# Designing a nanobody against a sigma-54 modulation protein

An exposed leucine sits on a strand of the target, a sigma-54 modulation protein from Alphaproteobacteria, in a site that also holds acidic side chains and arginines. The binder is a nanobody, and each mutant is made from and compared with the best design so far, called the parent. Structures and outcomes alike are computed, so every verdict rests on a predicted interface and none on an experiment.

Target sequence: MKMTDLRVRVTGRNLDVGETMRTKITEDLNRGIARYSSSRDGDAVVTLSKERHLYIVEILLHLDSKVSLEVKADAAEPHAAFAQALEKIEKRVRRTKRKLTDHHNSEKEKGLAAD

Starting nanobody: QVQLVESGGGVVQAGGSLRLSCAASGSLSEILRMAWYRQAPGNVRRLVAAIFGIGNGTNYEDSVRGRFTISRDNAENTVSLQMNSLKPEDTAIYYCNVKTLSEGTNQHYDSWGQGTQVTVSS

Predicted structure:
């Protein structure tokens, strides 16, 4: 068990998420994101849903008052949708943290965050 | 489930201000995030501002940063958007959006208001 305090909750929207899937998502998200959260108060909510034939994964991430982000991804398979969402949120966290420490504020294109 | 009542829209001159309000009611267990979206004619609905349930973290679209302020009143489950220095480009239908987590079922609900028109004249 990691010493980080990233609380991960896996939820559904009109969809039951099985325990195996919940555990896998929690492990992967902690592995990918927890190193960016030295704060004890990090929180993430991962939501799975299905629209027609696509699985949609949404991640709401709060690392601290300056890093609160959300991403969405979809794919034909739920694990693929999550993998894509995880990749997006990892990149957004890195960009956001870089911007907070970079005085030059070099033009880096922001994802969906509107800061 | 969750019902949303929006108010505060209207017509205002460029440079003016409006305050939008959205009251959430119904089966509220945990509010994960409250937000305002807007949709101009011929465009997709886009996020304007969001405020997270934990930590009150906020996120703003670049074009409104410094002019708009999102806030919430936890006692009344109300989210507001103070809109200052309004421009004709801000003309749109503004939608309240609330994401909640139901305690008993561990289900995520995504609720939308009916929208309120904001028109900024030159």
């Amino acid at each position: 068990m990691k010493m980080t305090d990233l609380r991960v909750r896996v939820t559904g929207r009109n969809l039951d998420v099985g325990e195996t899937m919940r555990t896998k998502i929690t492990e992967d998200l902690n592995r990918g994101i927890a190193r960016y959260s030295s704060s004890r108060d990090g929180d993430a909510v991962v939501t799975l849903s299905k629209e027609r034939h696509l699985y949609i994964v949404e991640i709401l991430l709060h690392l601290d008052s300056k890093v609160s982000l959300e991403v969405k991804a979809d794919a034909a398979e739920p694990h693929a949708a999550f993998a894509q969402a995880l990749e997006k949120i990892e990149k957004r966290v890195r960009r956001t943290k870089r911007k907070l420490t970079d005085h030059h504020n070099s033009e880096k294109e922001k994802g969906l965050a509107a800061d | 489930q969750v019902q949303l009542v929006e108010s505060g829209g209207g017509v205002v001159q460029a440079g003016g201000s409006l305050r939008l309000s959205c009251a959430a009611s119904g089966s509220l267990s945990e509010i994960l995030r409250m937000a305002w979206y807007r949709q101009a004619p011929g465009n997709v609905r886009r996020l304007v501002a969001a405020i997270f349930g934990i930590g009150n973290g906020t996120n703003y679209e670049d074009s409104v940063r410094g002019r708009f302020t999102i806030s919430r009143d936890n006692a009344e489950n109300t989210v507001s958007l103070q809109m200052n220095s309004l421009k004709p480009e801000d003309t749109a239908i503004y939608y309240c959006n609330v994401k909640t987590l139901s305690e008993g079922t561990n289900q995520h609900y995504d609720s939308w208001g009916q929208g309120t028109q904001v028109t900024v004249s030159s």

Residues are numbered sequentially along each chain, without an antibody numbering scheme. In the starting model that leucine, target L60, lies against binder L32 of CDR1, F52 of CDR2 and K99 of CDR3. Salt bridges join binder E30, R33, K99 and D110 to target R9, E70, E58 and R13, respectively.

1. What does L32→A do in CDR1? Result: It comes out far behind in the prediction, and the starting design remains the parent. Binder L32 rests against target V45 and L60, whereas the mutant cannot be placed reliably on the target. Alanine is probably too short to cover this hydrophobic patch.

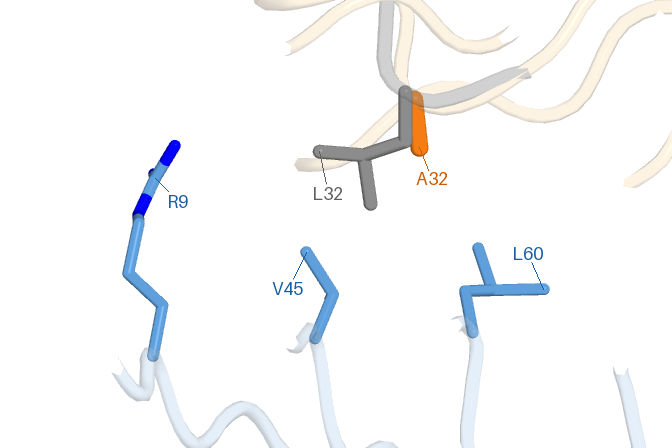
L32→A is shown with the old side chain in gray, the new one in orange, and target R9, V45 and L60 in blue. In every panel, a dashed line is a polar contact in that particular model; the text follows the consensus of the predictions, so the two can differ.

2. How does G104→R in CDR3 fare? Result: The replacement is predicted to be helpful and is carried forward. Neither the glycine nor the arginine keeps up a contact with the target, so the contacts do not explain the gain.

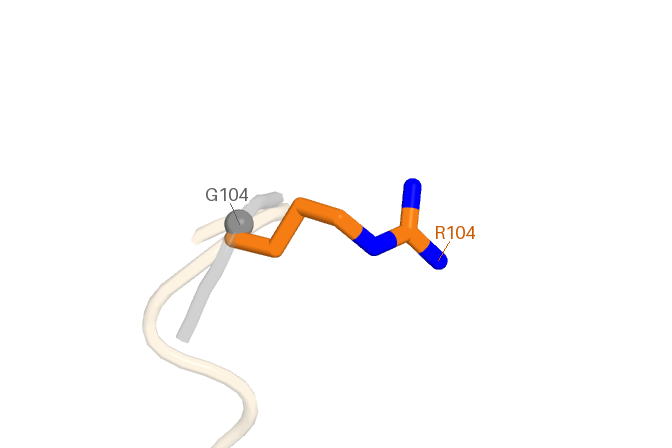
G104→R is shown with no target residue near enough to draw.

3. What follows from G57→P + N59→Y in CDR2? Result: The pair is predicted to destabilize the complex greatly and is dropped. In the parent, binder G57 grazes target S65 and S68, and binder N59 hydrogen-bonds to the backbone of S68. The mutant has no dependable binding arrangement. Proline may restrict the loop, or the bulky tyrosine may forfeit the hydrogen bond, but the effects cannot be separated.

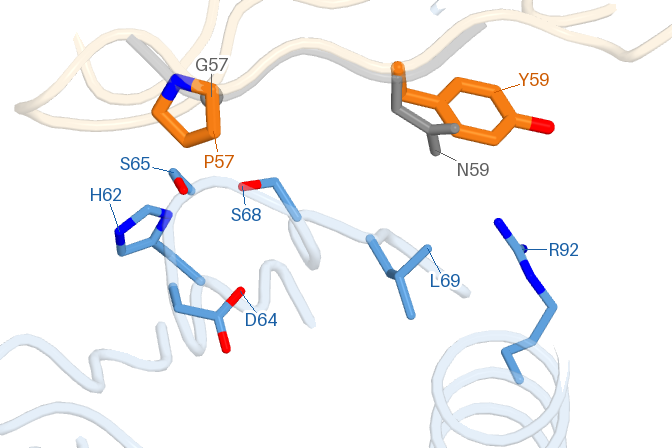
G57→P + N59→Y is laid onto the parent's pose beside target H62, D64, S65, S68, L69 and R92.

4. What happens with G57→T + N106→S? Result: Predicted binding is severely impaired, and the parent stays. Binder G57 only brushes the target, while N106 in CDR3 hydrogen-bonds to the backbone of target V10 and uses its own backbone to bond to target T11. The mutant's placement is too uncertain to read new contacts. Serine may be too short to reach V10, or the branched threonine may strain a turn that suits glycine.

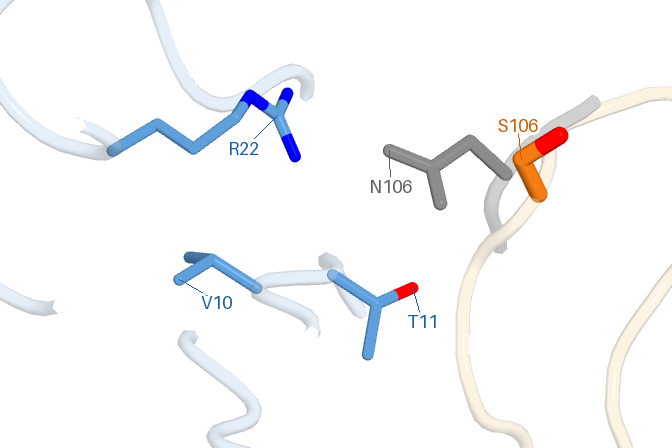
N106→S is superimposed on the parent's pose near target V10, T11 and R22.

5. What is the effect of F52→L in CDR2? Result: This mutant falls far behind the parent in the prediction and is set aside. The ring of binder F52 lies against target L60, S68 and L69, and with leucine no reliable complex emerges. The smaller side chain may give up packing that this particular parent depends on.

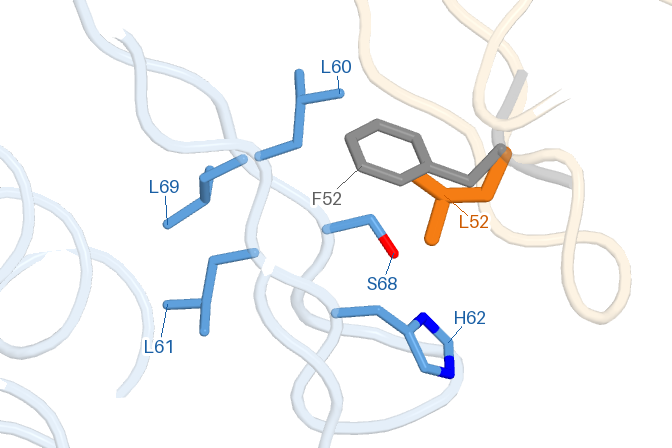
F52→L is placed on the parent's pose among target L60, L61, H62, S68 and L69.

6. How does I54→R + L101→Y + H108→V compare with the parent? Result: Together the replacements are predicted to boost binding, and the mutant becomes the parent. In CDR2, binder I54 lies against target D43 and H62. R54 keeps contact with H62, forms a salt bridge with D43 and hydrogen-bonds to the backbone of target D41. In CDR3, Y101 leans on target R9, where L101 touches both R9 and T11. Binder V108 gives up the histidine's contacts with target G12 and T47 and bonds to target R13 through its backbone, while binder Q107 gains a hydrogen bond to the backbone of G12. A positive charge beside the aspartates is a plausible source of the gain, although no replacement is tested alone.

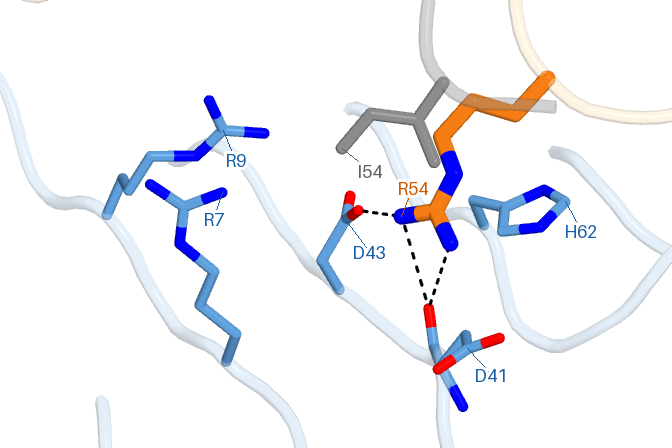
I54→R is shown with target R7, R9, D41, D43 and H62.

7. What does F52→L + K99→M do to this parent? Result: The pair comes out ahead in the prediction, and both replacements are kept. Binder L52 covers target L60, S68, L69 and E70, just as F52 does in this parent. Binder K99 forms a salt bridge with target E58 and rests on L60, whereas M99 only skims these residues and target R13 and T47. Binder R33, R54 and Y101 add contacts with target E70, S68 and T11, respectively, while binder Q107 and V108 lose their hydrogen bonds to target G12 and R13. Since F52→L alone is strongly unfavorable in mutant 5, its effect seems to depend on context, which could be M99, the replacements of mutant 6, or both.

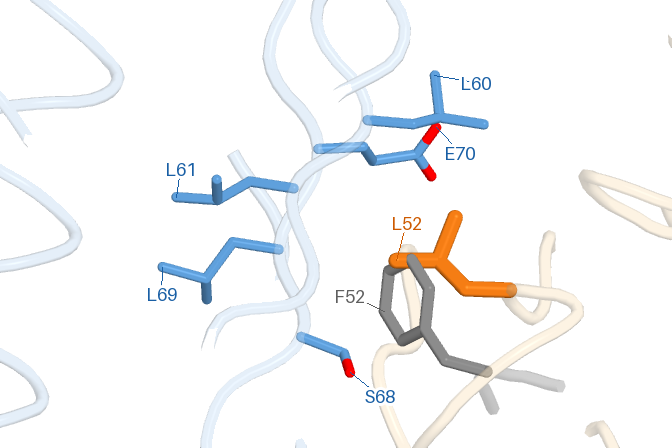
F52→L appears beside target L60, L61, S68, L69 and E70.

8. What comes of E30→D + N59→L? Result: The combination is predicted to diminish binding sharply and is not kept. Binder D30 retains the salt bridge with target R9 and avoids the glutamate's closeness to the like-charged target D43. Binder L59 settles against target S68 and L69, where N59 only grazes E70. These changes look attractive locally, but the nanobody shifts: its L52 leaves S68 and L69, its R33 loses packing against E70, and its R54 nears the positive target R7. The new leucine may be competing with L52 for the same surface.

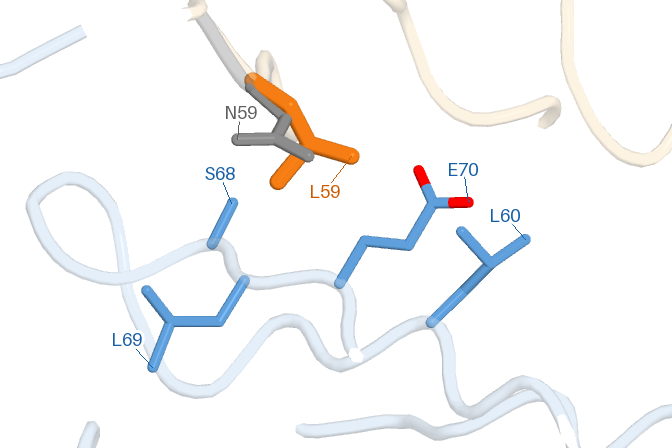
N59→L is shown near target L60, S68, L69 and E70, with the parent laid onto the mutant's pose.

9. How does L52→G + T58→V + D110→Y turn out? Result: It is predicted to be very harmful, so the parent stands. Binder G52 loses the leucine's packing and merely brushes target H62. Binder V58 grazes target K66 and S68, where T58 has no lasting contact. Binder Y110 still lies against target R13, but trades the salt bridge for a hydrogen bond to target E58. The nanobody moves, gaining a backbone bond from its G57 to target S65 while its R33 and R54 lose contacts. The uncovered hydrophobic patch and the lost charge pair are both likely costs.

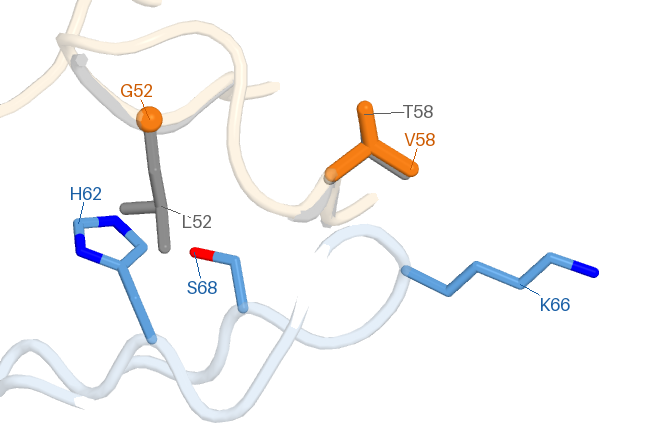
L52→G + T58→V is drawn with target H62, K66 and S68, with the parent superimposed on the mutant's pose.

10. What does R33→H do in CDR1? Result: The prediction puts this mutant far behind, and it is discarded. Binder R33 lies against target E70 and forms a salt bridge with it. With histidine, the nanobody finds no convincing position. Histidine is shorter and mostly uncharged at neutral pH, which suggests that E70 calls for arginine's reach, its charge, or both.

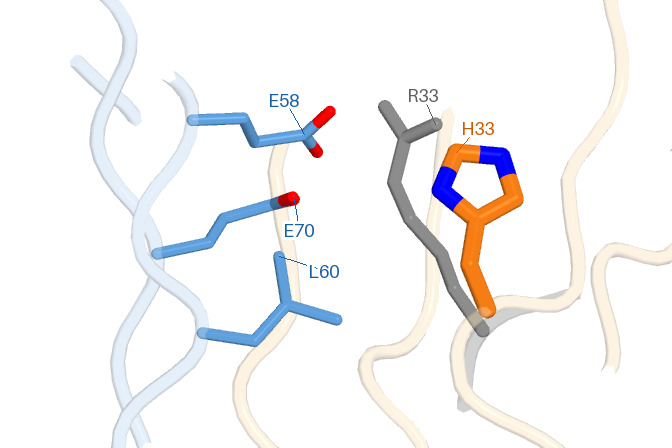
R33→H is laid onto the parent's pose next to target E58, L60 and E70.

11. What is the outcome of E30→Y + R54→S + G57→T? Result: These replacements are predicted to destabilize the complex severely, and none is kept. They remove the charges that pair binder E30 with target R9 and binder R54 with target D43, along with the glycine beside target S68. Serine is also unlikely to reach target D41 and H62 as arginine does. Any of these losses could matter, and the mutant's modelled position is too doubtful to tell them apart.

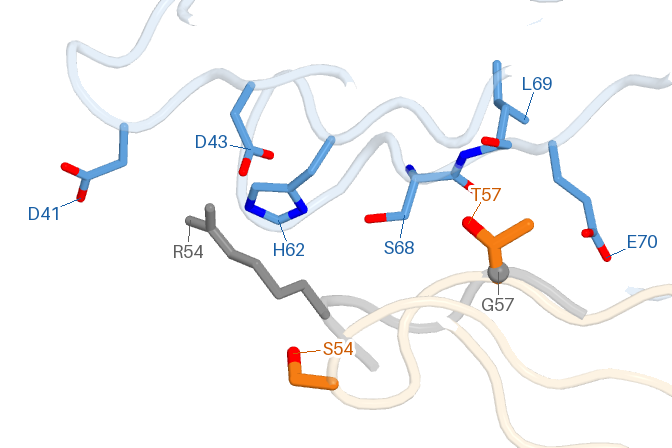
R54→S + G57→T is placed on the parent's pose with target D41, D43, H62, S68, L69 and E70.

12. How does R54→Q + T58→R + N106→S fare? Result: Binding is predicted to diminish greatly, leaving the parent in place. Binder Q54 keeps none of the arginine's contacts with target D41, D43, H62 and S68, and binder R58, like the threonine, finds no lasting partner. Binder S106 only skims target T11, G12 and R22, without the asparagine's hydrogen bonds. Binder R33 and L52 also lose packing. An arginine elsewhere in CDR2 apparently does not make up for these losses.

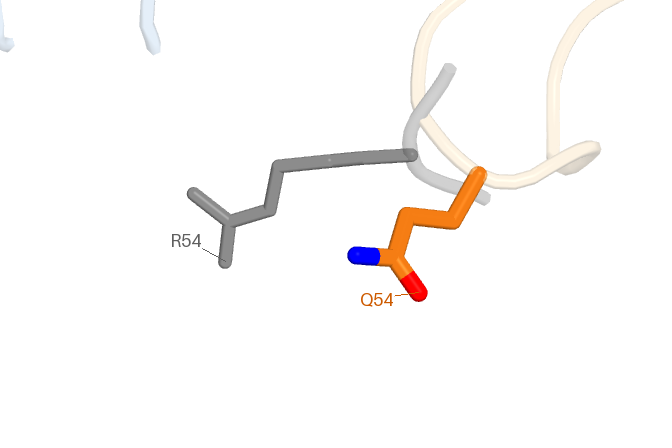
R54→Q is shown with the parent laid onto the mutant's pose and no target residue close enough to draw.

13. What happens with N106→H + D110→Q in CDR3? Result: The pair is predicted to impair binding heavily and is dropped. Binder H106 loses the hydrogen bonds to target V10 and T11. Binder Q110 still rests on target R13 but, being neutral, cannot form the aspartate's salt bridge. Binder R33, Y101 and Q107 lose packing against target E70, T11 and G12, respectively. The original polar contacts probably help hold CDR3 along this stretch of the target.

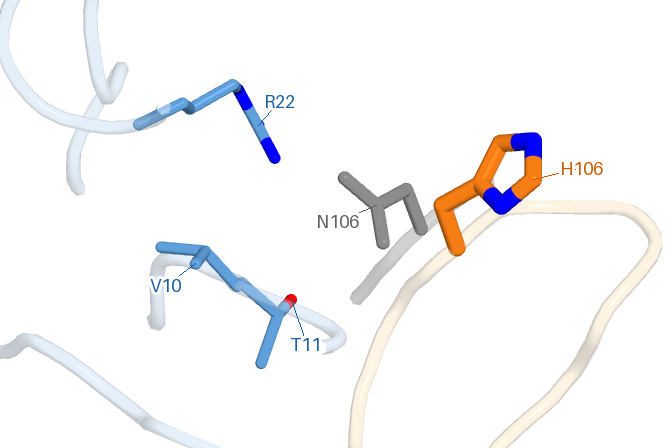
N106→H is shown with target V10, T11 and R22.

14. What follows from R33→M + R54→Y + Y101→H? Result: The mutant lands far behind in the prediction, and the parent is unchanged. Neutral side chains replace the binder arginines that pair with target E70 and D43, and a smaller ring replaces the tyrosine lying on target R9 and T11. No trustworthy arrangement of the complex is found. Loss of the charge pairs is a likely cause, in keeping with mutant 10.

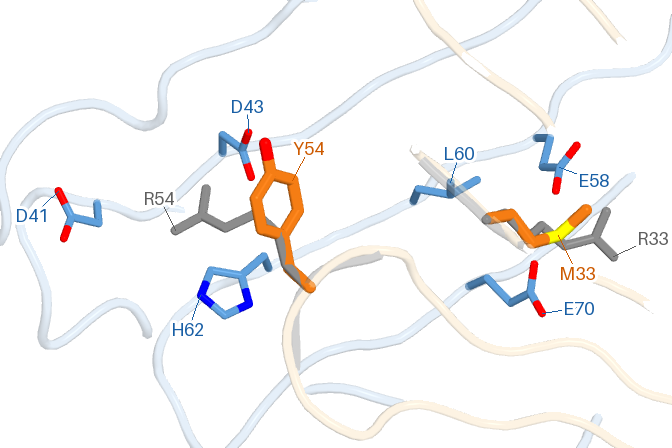
R33→M + R54→Y is superimposed on the parent's pose among target D41, D43, E58, L60, H62 and E70.

15. What does Y101→W do in CDR3? Result: It is predicted to be harmless, about level with the parent, which is retained. Binder W101 keeps the tyrosine's packing against target R9 and T11 and also reaches target V45. Binder E103 gains a salt bridge with target R7, and binder V108 meets target R13. However, binder N106 loses its bond to target V10, and binder Q107 loses contacts with target G12 and N14. The gains and losses appear to cancel.

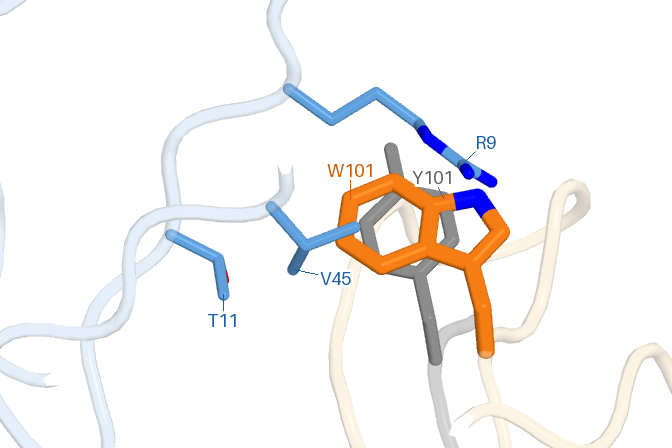
Y101→W appears with target R9, T11 and V45.

16. What is the effect of E30→Y + D110→Y? Result: The two tyrosines together are predicted to be very harmful and are not adopted. Binder Y30 loses the salt bridge with target R9 and only grazes target D43. Binder Y110 lies against target R13 and hydrogen-bonds to target T47, but its salt bridge is gone too. The nanobody shifts, and its R33, Y101 and N106 lose contacts. Aromatic bulk seems a poor substitute for negative charge opposite these target arginines.

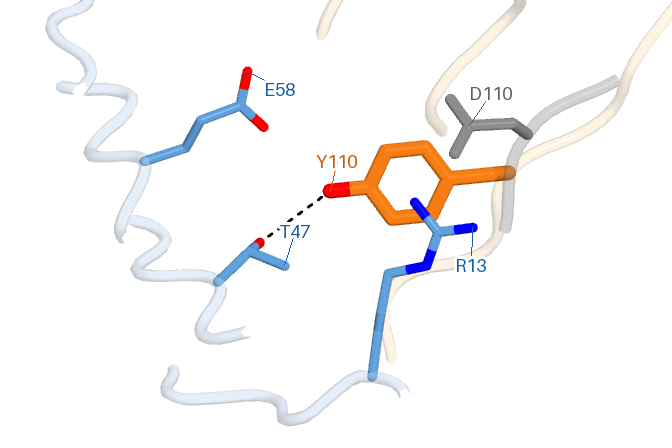
D110→Y is drawn beside target R13, T47 and E58.

The best design overall is mutant 7, which comes out far ahead of the starting nanobody in the prediction. It carries F52→L + I54→R + K99→M + L101→Y + G104→R + H108→V.

Final nanobody: QVQLVESGGGVVQAGGSLRLSCAASGSLSEILRMAWYRQAPGNVRRLVAAILGRGNGTNYEDSVRGRFTISRDNAENTVSLQMNSLKPEDTAIYYCNVMTYSERTNQVYDSWGQGTQVTVSS

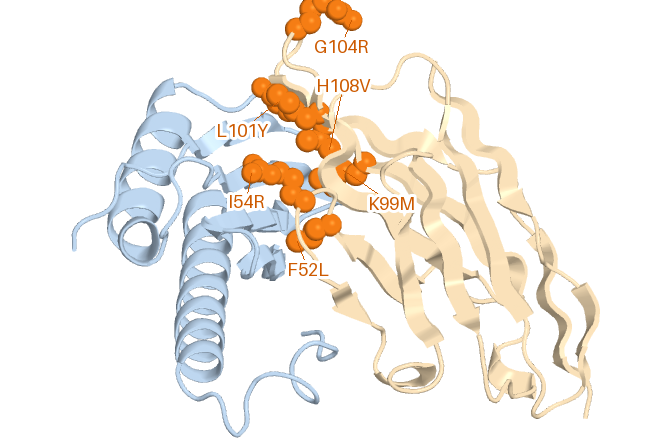
The whole final complex is shown with the target in pale blue, the binder in pale orange and the side chains that differ from the start as orange spheres.

The predictions favor a binder that covers the hydrophobic surface around target V45 and L60 and matches the surrounding charges. Single replacements give the clearest support for a sizeable hydrophobic side chain at binder position 32 and a long, positive one at 33, facing target E70. Combined replacements suggest an arginine at binder position 54 for target D43, acids at binder 30 and 110 for target R9 and R13, and an asparagine at binder 106 for the backbone of target V10. Binder Q107 and V108 continue the contact along target T11 to L15. Binder position 52 favors hydrophobic bulk, with leucine succeeding only in the later context, and position 101 accepts tyrosine or tryptophan. The predictions argue against trimming the hydrophobic contacts to alanine or glycine, neutralizing binder positions 30, 33, 54 or 110, and adding contacts that displace existing ones. Binder G57 and N59 also seem best left alone, although they are only ever changed alongside other residues.